Scientist: The target is a phage gp6-like head-tail connector protein from Lactobacillales, and the site is a mostly helical surface with an adjoining loop. The binder is an 88-residue minibinder.

Target sequence: MAEEQVNLLNAKMLLDELHVDESPEELATIKSLINDASVIIRGSIRDNLSEEDVLKTAGNLFNRLISALATQMYYDRTLSTGYSAGVQIMLNQLRAKVLGGQDETI

Starting binder: QSSKFSQEQKDQILEDILNAIKKTDFKDERQFKFFVLSLGLAFEDAIEQNPENKDAIESSIVKIAEAGKKGASEAEKKKLVEELLLLV

Computed backbone of the complex, before any changes:
């Protein structure tokens, strides 16, 4: 079953979750991290995988994964420890949904 | 209904969590909170499918992070992760 139309994670929402005071600089940083996370995630699954297709296929999972990865990069820009367990688990789930084509939700 | 994770996926999750425990400084509050948060997000669908397991899953994640913070044995850490994986 396709998920309902889901928009990409909002930078303001992530900034609020991080408890960071809003400023143009912090908002720009958060927007950049969200975009970077999207590119990294999609590239790790398939070359030229579009953001729109992932949002339509598994948008809620995609946004949760972006939130986690962008948060990790906010505090560890180089990902010096590699992906956290939660990030890796969600990436593997997302890859299975995108490449497998089967609905594994409710 | 449908299982969220196959046994093969659970075996990989066990390895991923144990590796993450080795690399996480749980005495750093930000790393502790992020470990707990990200695992909770990873199991959100499992919780939605089996809401009766929500408290047990969340408690199990915190126990794993606390074991990491206390420097529990590798055997104890593995047992705690295996217990989490029985819930998902």
């Amino acid at each position: 079953m396709a998920e309902e139309q889901v928009n990409l994670l909002n930078a303001k929402m992530l900034l609020d979750e991080l408890h960071v005071d809003e400023s143009p600089e912090e908002l720009a940083t958060i927007k950049s991290l969200i975009n970077d996370a999207s590119v990294i995630i999609r590239g790790s699954i398939r070359d030229n995988l579009s953001e729109e297709d992932v949002l339509k296929t598994a948008g809620n999972l995609f946004n949760r994964l972006i939130s986690a990865l962008a948060t990790q990069m906010y505090y560890d820009r180089t990902l010096s420890t590699g992906y956290s367990a939660g990030v890796q688990i969600m990436l593997n789930q997302l890859r299975a949904k995108v490449l497998g084509g089967q609905d594994e939700t409710i | 209904q449908s299982s969220k994770f196959s046994q093969e996926q659970k075996d990989q999750i066990l390895e991923d969590i144990l590796n993450a425990i080795k690399k996480t400084d749980f005495k750093d509050e930000r790393q502790f909170k992020f470990f707990v948060l990200s695992l909770g997000l990873a199991f959100e669908d499992a919780i939605e499918q089996n809401p009766e397991n929500k408290d047990a899953i969340e408690s199990s994640i915190v126990k794993i992070a606390e074991a990491g913070k206390k420097g529990a044995s590798e055997a104890e850490k593995k047992k705690l992760v295996e217990e989490l994986l029985l819930l998902v």

How do the two meet?

Colleague: Every structure and outcome here comes from computational prediction, with no laboratory measurement behind it. On binder helix 1, I13 and I17 rest against target I89. On helix 2, F34 lies against target A68, T71, Q72 and S84, A42 covers target G86 and I89, and E44 and D45 form salt bridges with target R64. Each candidate is compared with the parent, the best design so far.

Scientist: What happens with S38N and A42L, both in helix 2?

Colleague: That candidate scores far below the parent. Both original residues sit against target G86, and the mutant has no reliable docked position. Glycine lets a neighbouring helix come very close, so larger side chains may not fit.

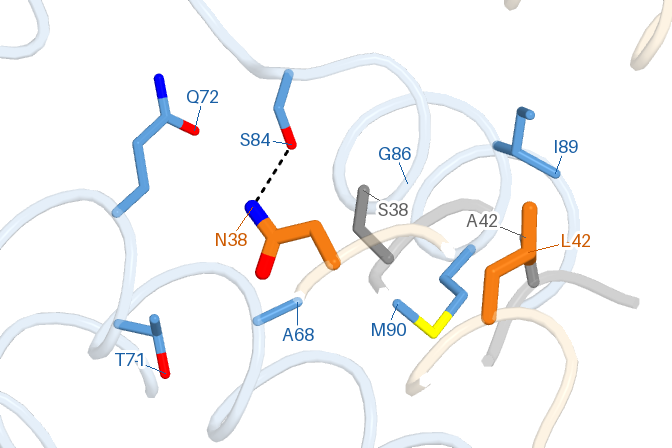
S38N and A42L near target G86 and I89, with old side chains gray, new ones orange and target residues blue. Only one of the repeated predictions is pictured each time, with dashes for its possible hydrogen bonds; the text follows the consensus of the predictions, so the two can differ.

Scientist: How about I13M, I17Y and K23S in helix 1?

Colleague: Together they are expected to hurt greatly. They replace both isoleucines touching target I89 and a lysine grazing target T81. Disturbed hydrophobic packing is plausible, but the new complex is too uncertain to inspect.

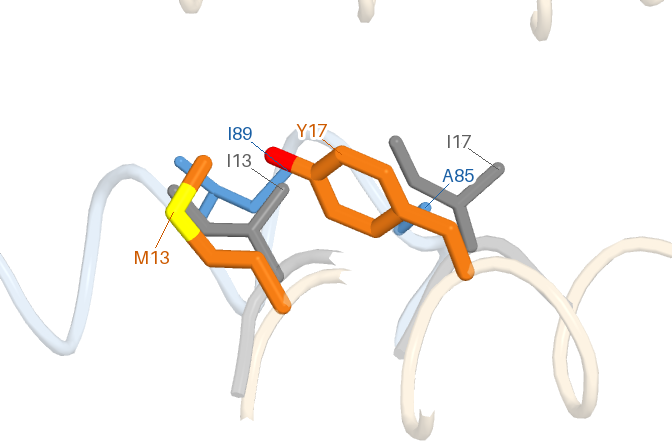
I17Y and I13M laid onto the parent's pose, beside target A85 and I89.

Scientist: And F5N, in the binder's opening loop, with I17W?

Colleague: It comes out far behind. N5 loses the contact F5 makes with target Q93. W17 still reaches target I89, and contacts appear elsewhere with target I106 and Q93. Either the missing ring or the tryptophan's bulk could be responsible.

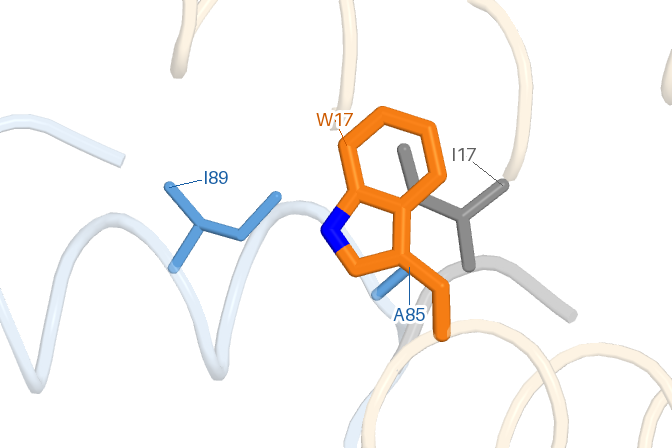
I17W beside target A85 and I89.

Scientist: What do R30Q and F43Y do in helix 2?

Colleague: They put the candidate far below the parent. There, R30 leans on target Y75 and F43 only brushes target I89. The mutant cannot be placed with confidence, and the two effects cannot be separated.

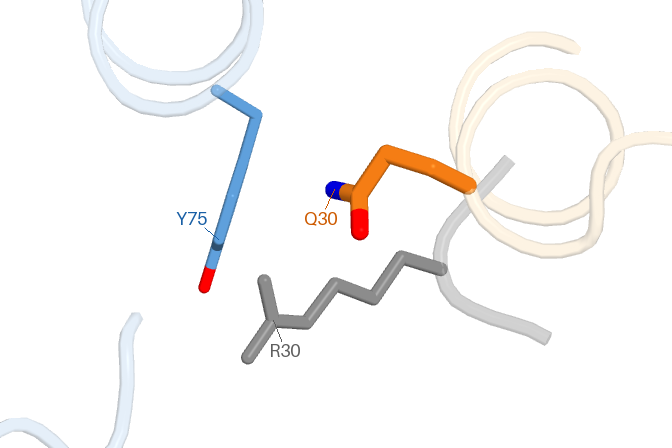
R30Q beside target Y75.

Scientist: What about K4Y in the opening loop, with I17V?

Colleague: This pair comes out ahead and gives the new parent. K4 only skims the target's tail, whereas Y4 hydrogen bonds to target Q93. The shorter V17 loses most of its contact with target I89, so the tyrosine seems the likelier contributor, though it is not isolated.

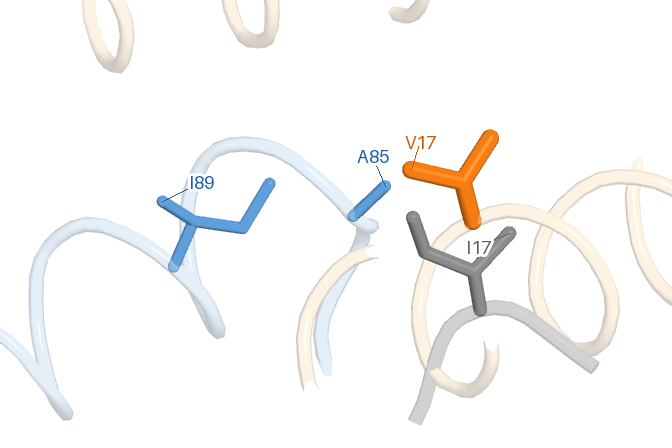
I17V beside target A85 and I89.

Scientist: Suppose S2P in that loop joins L37K and E44W in helix 2.

Colleague: The set is expected to help, and all three carry forward. Position 2 stays off the target. K37 forms a salt bridge with target E17, where leucine has no lasting contact. W44 gives up the salt bridge to target R64 but still lies against it, as aromatic rings often do with arginine. Binder A42 also gains a backbone hydrogen bond to target Q93, while binder L39 leaves target A85.

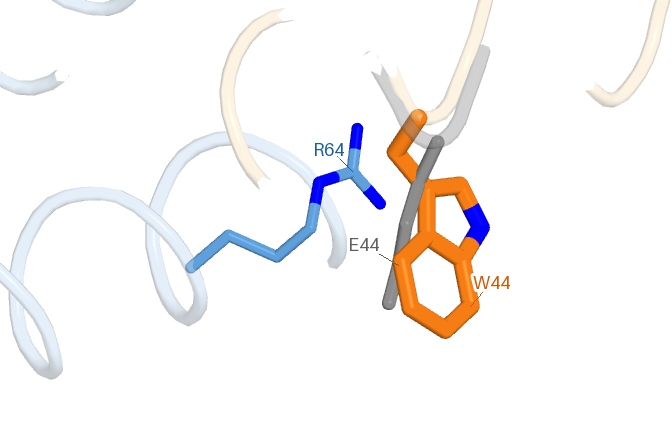
E44W beside target R64.

Scientist: What if W44E restores the glutamate, alongside R30K?

Colleague: That scores below the parent. K30 keeps the contact with target Y75 and E44 regains its salt bridge to target R64, but the bond from binder A42 to target Q93 disappears. An extra charge pair does not guarantee a better prediction.

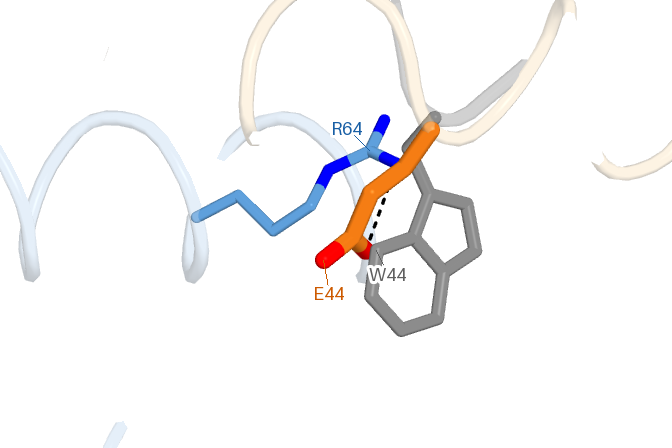
W44E beside target R64.

Scientist: How do V17I and A20G fare in helix 1?

Colleague: They come out ahead, making this the parent. I17 restores packing against target I89, while G20 retains little of alanine's contact with target A85. Binder D16 now reaches target I89 and binder K23 hydrogen bonds to the backbone of target T81, although binder K37 loses its salt bridge. Removing the methyl group may let the helix settle differently.

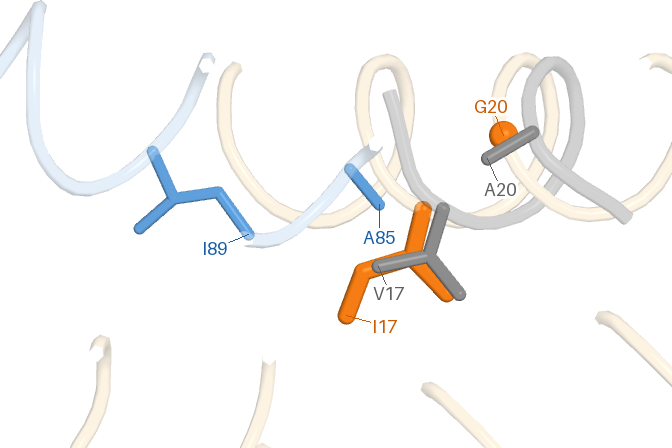
V17I and A20G beside target A85 and I89.

Scientist: And F5M, D16L and R30W, spread over the loop and both helices?

Colleague: These are expected to hurt. M5 loses the contact with target Q93, and L16 keeps touching target Q88 and I89 but lacks aspartate's hydrogen bond to target N92. W30 adds target Q72 to its contact with Y75, and binder F34 and S38 gain contacts too, apparently without compensating.

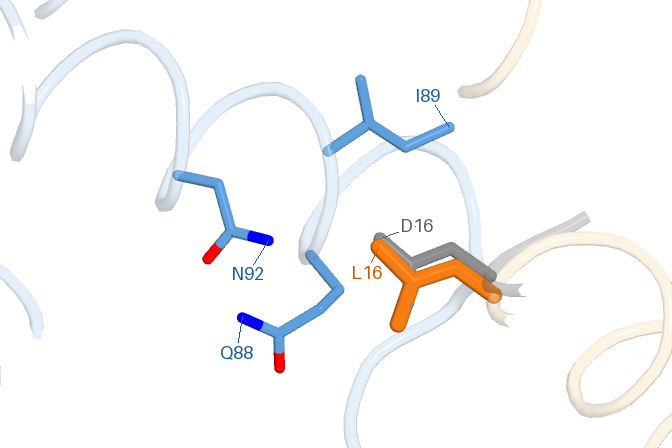
D16L among target Q88, I89 and N92.

Scientist: What about K37T with A42I?

Colleague: The candidate falls far behind. T37 loses only a faint contact with target E17. I42 still touches target G86 and I89, but its backbone bond to Q93 is gone, and binder F5, D16 and I17 each lose a packing contact. The branched side chain may prop the surfaces apart.

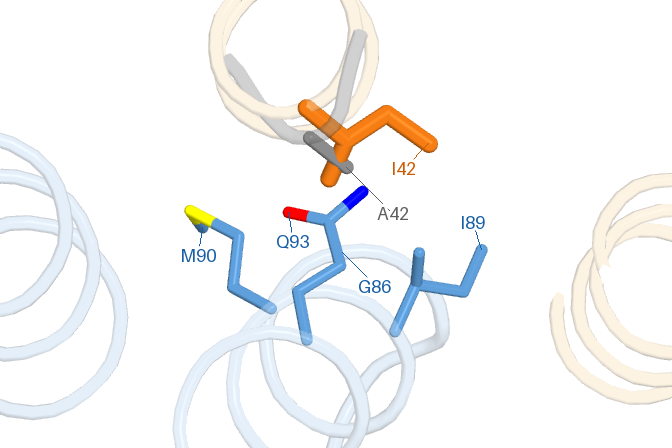
A42I among target G86, I89, M90 and Q93.

Scientist: How does the combination of I17W, K23Q and D45Q do?

Colleague: It scores far below the parent, with no dependable pose. The mutations enlarge the residue facing target I89, replace the lysine bonded to target T81, and remove the charge paired with target R64. Any of these could matter.

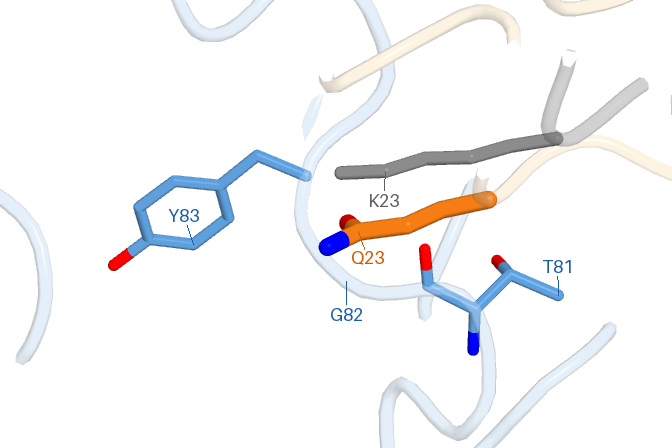
K23Q beside target T81, G82 and Y83.

Scientist: And K23Y with K37R?

Colleague: That is about level, so the parent stays. Y23 loses the hydrogen bond to target T81, while R37 turns a faint contact with target E17 into a salt bridge and hydrogen bonds to target S67. The changes may cancel, or both may matter little.

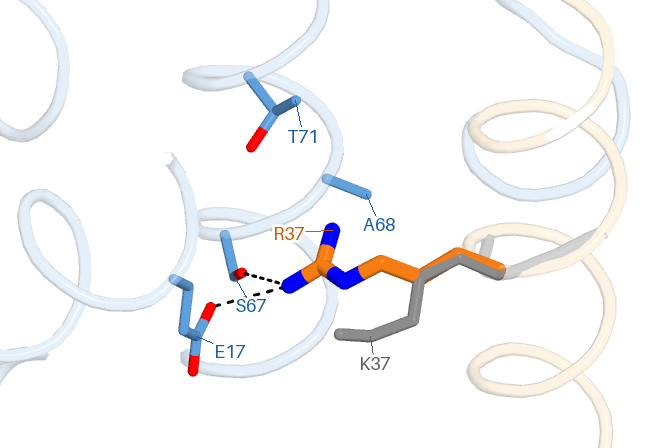
K37R near target E17 and S67.

Scientist: What comes of F5Y and R30P?

Colleague: They come out behind. Y5 hydrogen bonds to target Q93 in place of packing against it, and P30 loses the contact with target Y75. Proline may also disturb helix 2, but neither mutation appears alone.

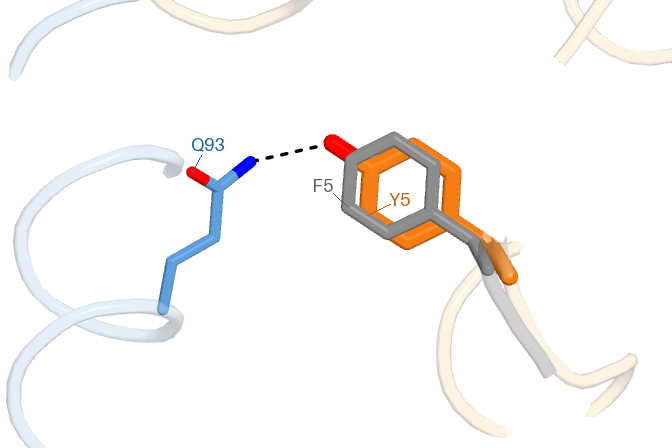
F5Y beside target Q93.

Scientist: What about N19S in helix 1 and S38V in helix 2?

Colleague: The prediction is essentially unchanged, and neither is kept. Position 19 stays clear of the target. V38 packs against target A68, G86 and V87, where serine makes only glancing contacts, but binder F34 loses target A68. Valine seems tolerated here.

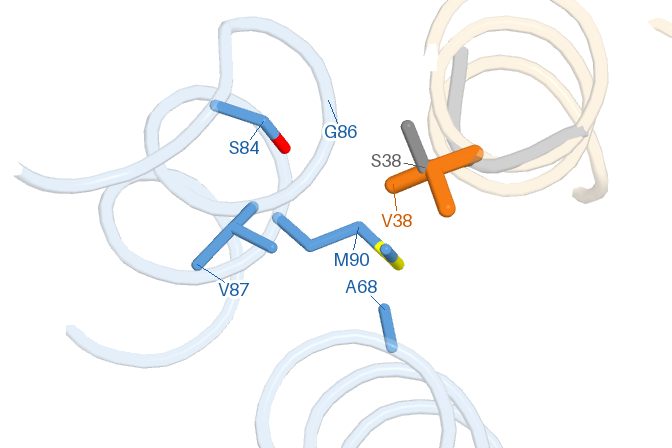
S38V near target A68, G86 and V87.

Scientist: How about A42Q and D45E?

Colleague: They are expected to hurt badly, and no trustworthy pose emerges. Glutamate keeps the charge that pairs with target R64, though with longer reach. Glutamine crowding target G86 and I89 is therefore the likelier cause.

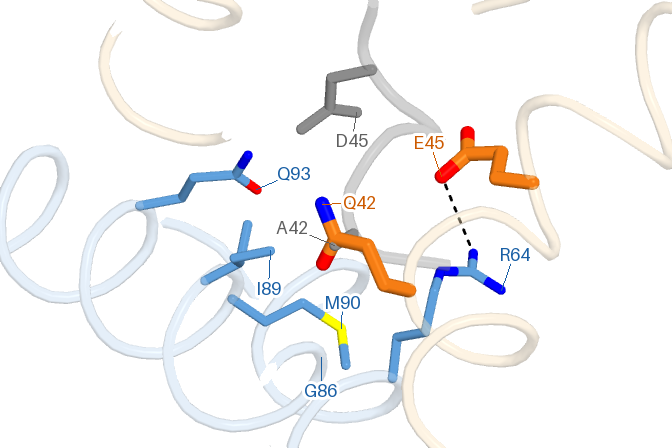
A42Q and D45E near target R64, G86, I89 and Q93.

Scientist: And S38P with A42R?

Colleague: This candidate lands far below the parent, and its placement is unresolved. Proline could distort helix 2, and arginine puts a long, charged side chain where alanine fits against target G86 and I89.

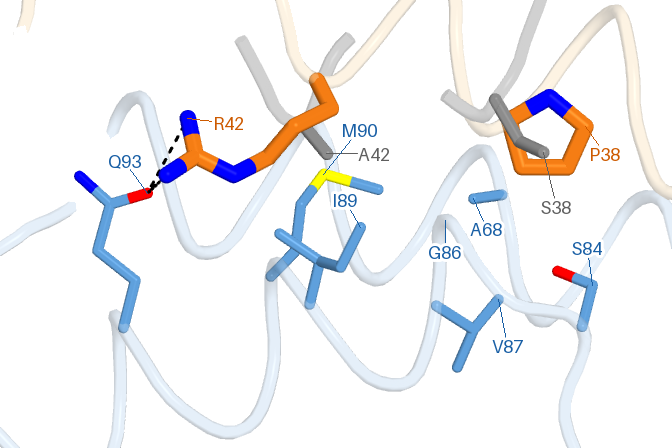
A42R and S38P near target S84, G86, I89 and M90.

Scientist: What does D16L do when paired with W44E?

Colleague: The pair scores about the same, and the parent stands. The hydrogen bonds from binder D16 to target N92 and binder A42 to target Q93 go. In exchange, binder E44 and K37 form salt bridges with target R64 and E17, and binder L41 packs against R64 and bonds to it through its backbone. Neither mutation can therefore take sure blame for the earlier setbacks.

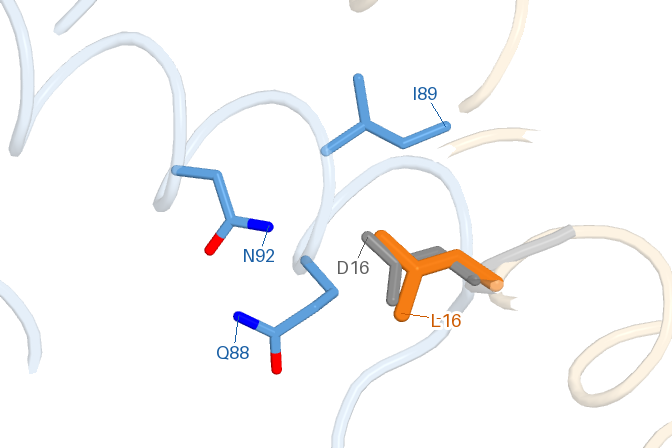
D16L beside target Q88, I89 and N92.

Scientist: Which design ranks highest overall?

Colleague: The parent that emerges from V17I and A20G, which scores far above the start and has a confidently predicted interface. It carries S2P, K4Y, A20G, L37K and E44W, with isoleucine back at position 17.

Final binder: QPSYFSQEQKDQILEDILNGIKKTDFKDERQFKFFVKSLGLAFWDAIEQNPENKDAIESSIVKIAEAGKKGASEAEKKKLVEELLLLV

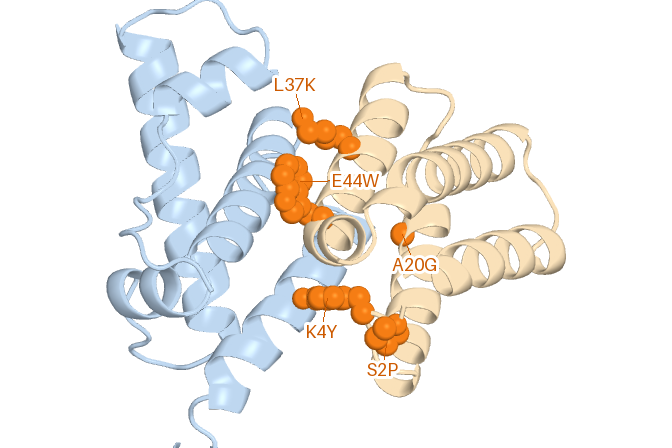
The whole final complex, with the target pale blue, the binder pale orange and side chains that differ from the start as orange spheres.

Scientist: So what does this target want from a binder?

Colleague: The predictions favor alanine at binder position 42, close against target G86 and I89, with aliphatic residues at 13 and 17 also covering I89. Binder F34 against target A68, T71, Q72 and S84, and binder L41 against target M90, extend that packing, though neither is varied.

Around this core, they favor binder Y4 and F5 near target Q93, R30 on target Y75, and W44 and acidic D45 at target R64. Binder D16 and K23 supply hydrogen bonds that seem exchangeable for other contacts.

They disfavor larger residues at 42, bulky aromatics at 17 and prolines in helix 2, and every candidate replacing F5 or R30 falls behind. Because the mutations all come in groups, each preference is an inference, with the most consistent support for keeping position 42 small.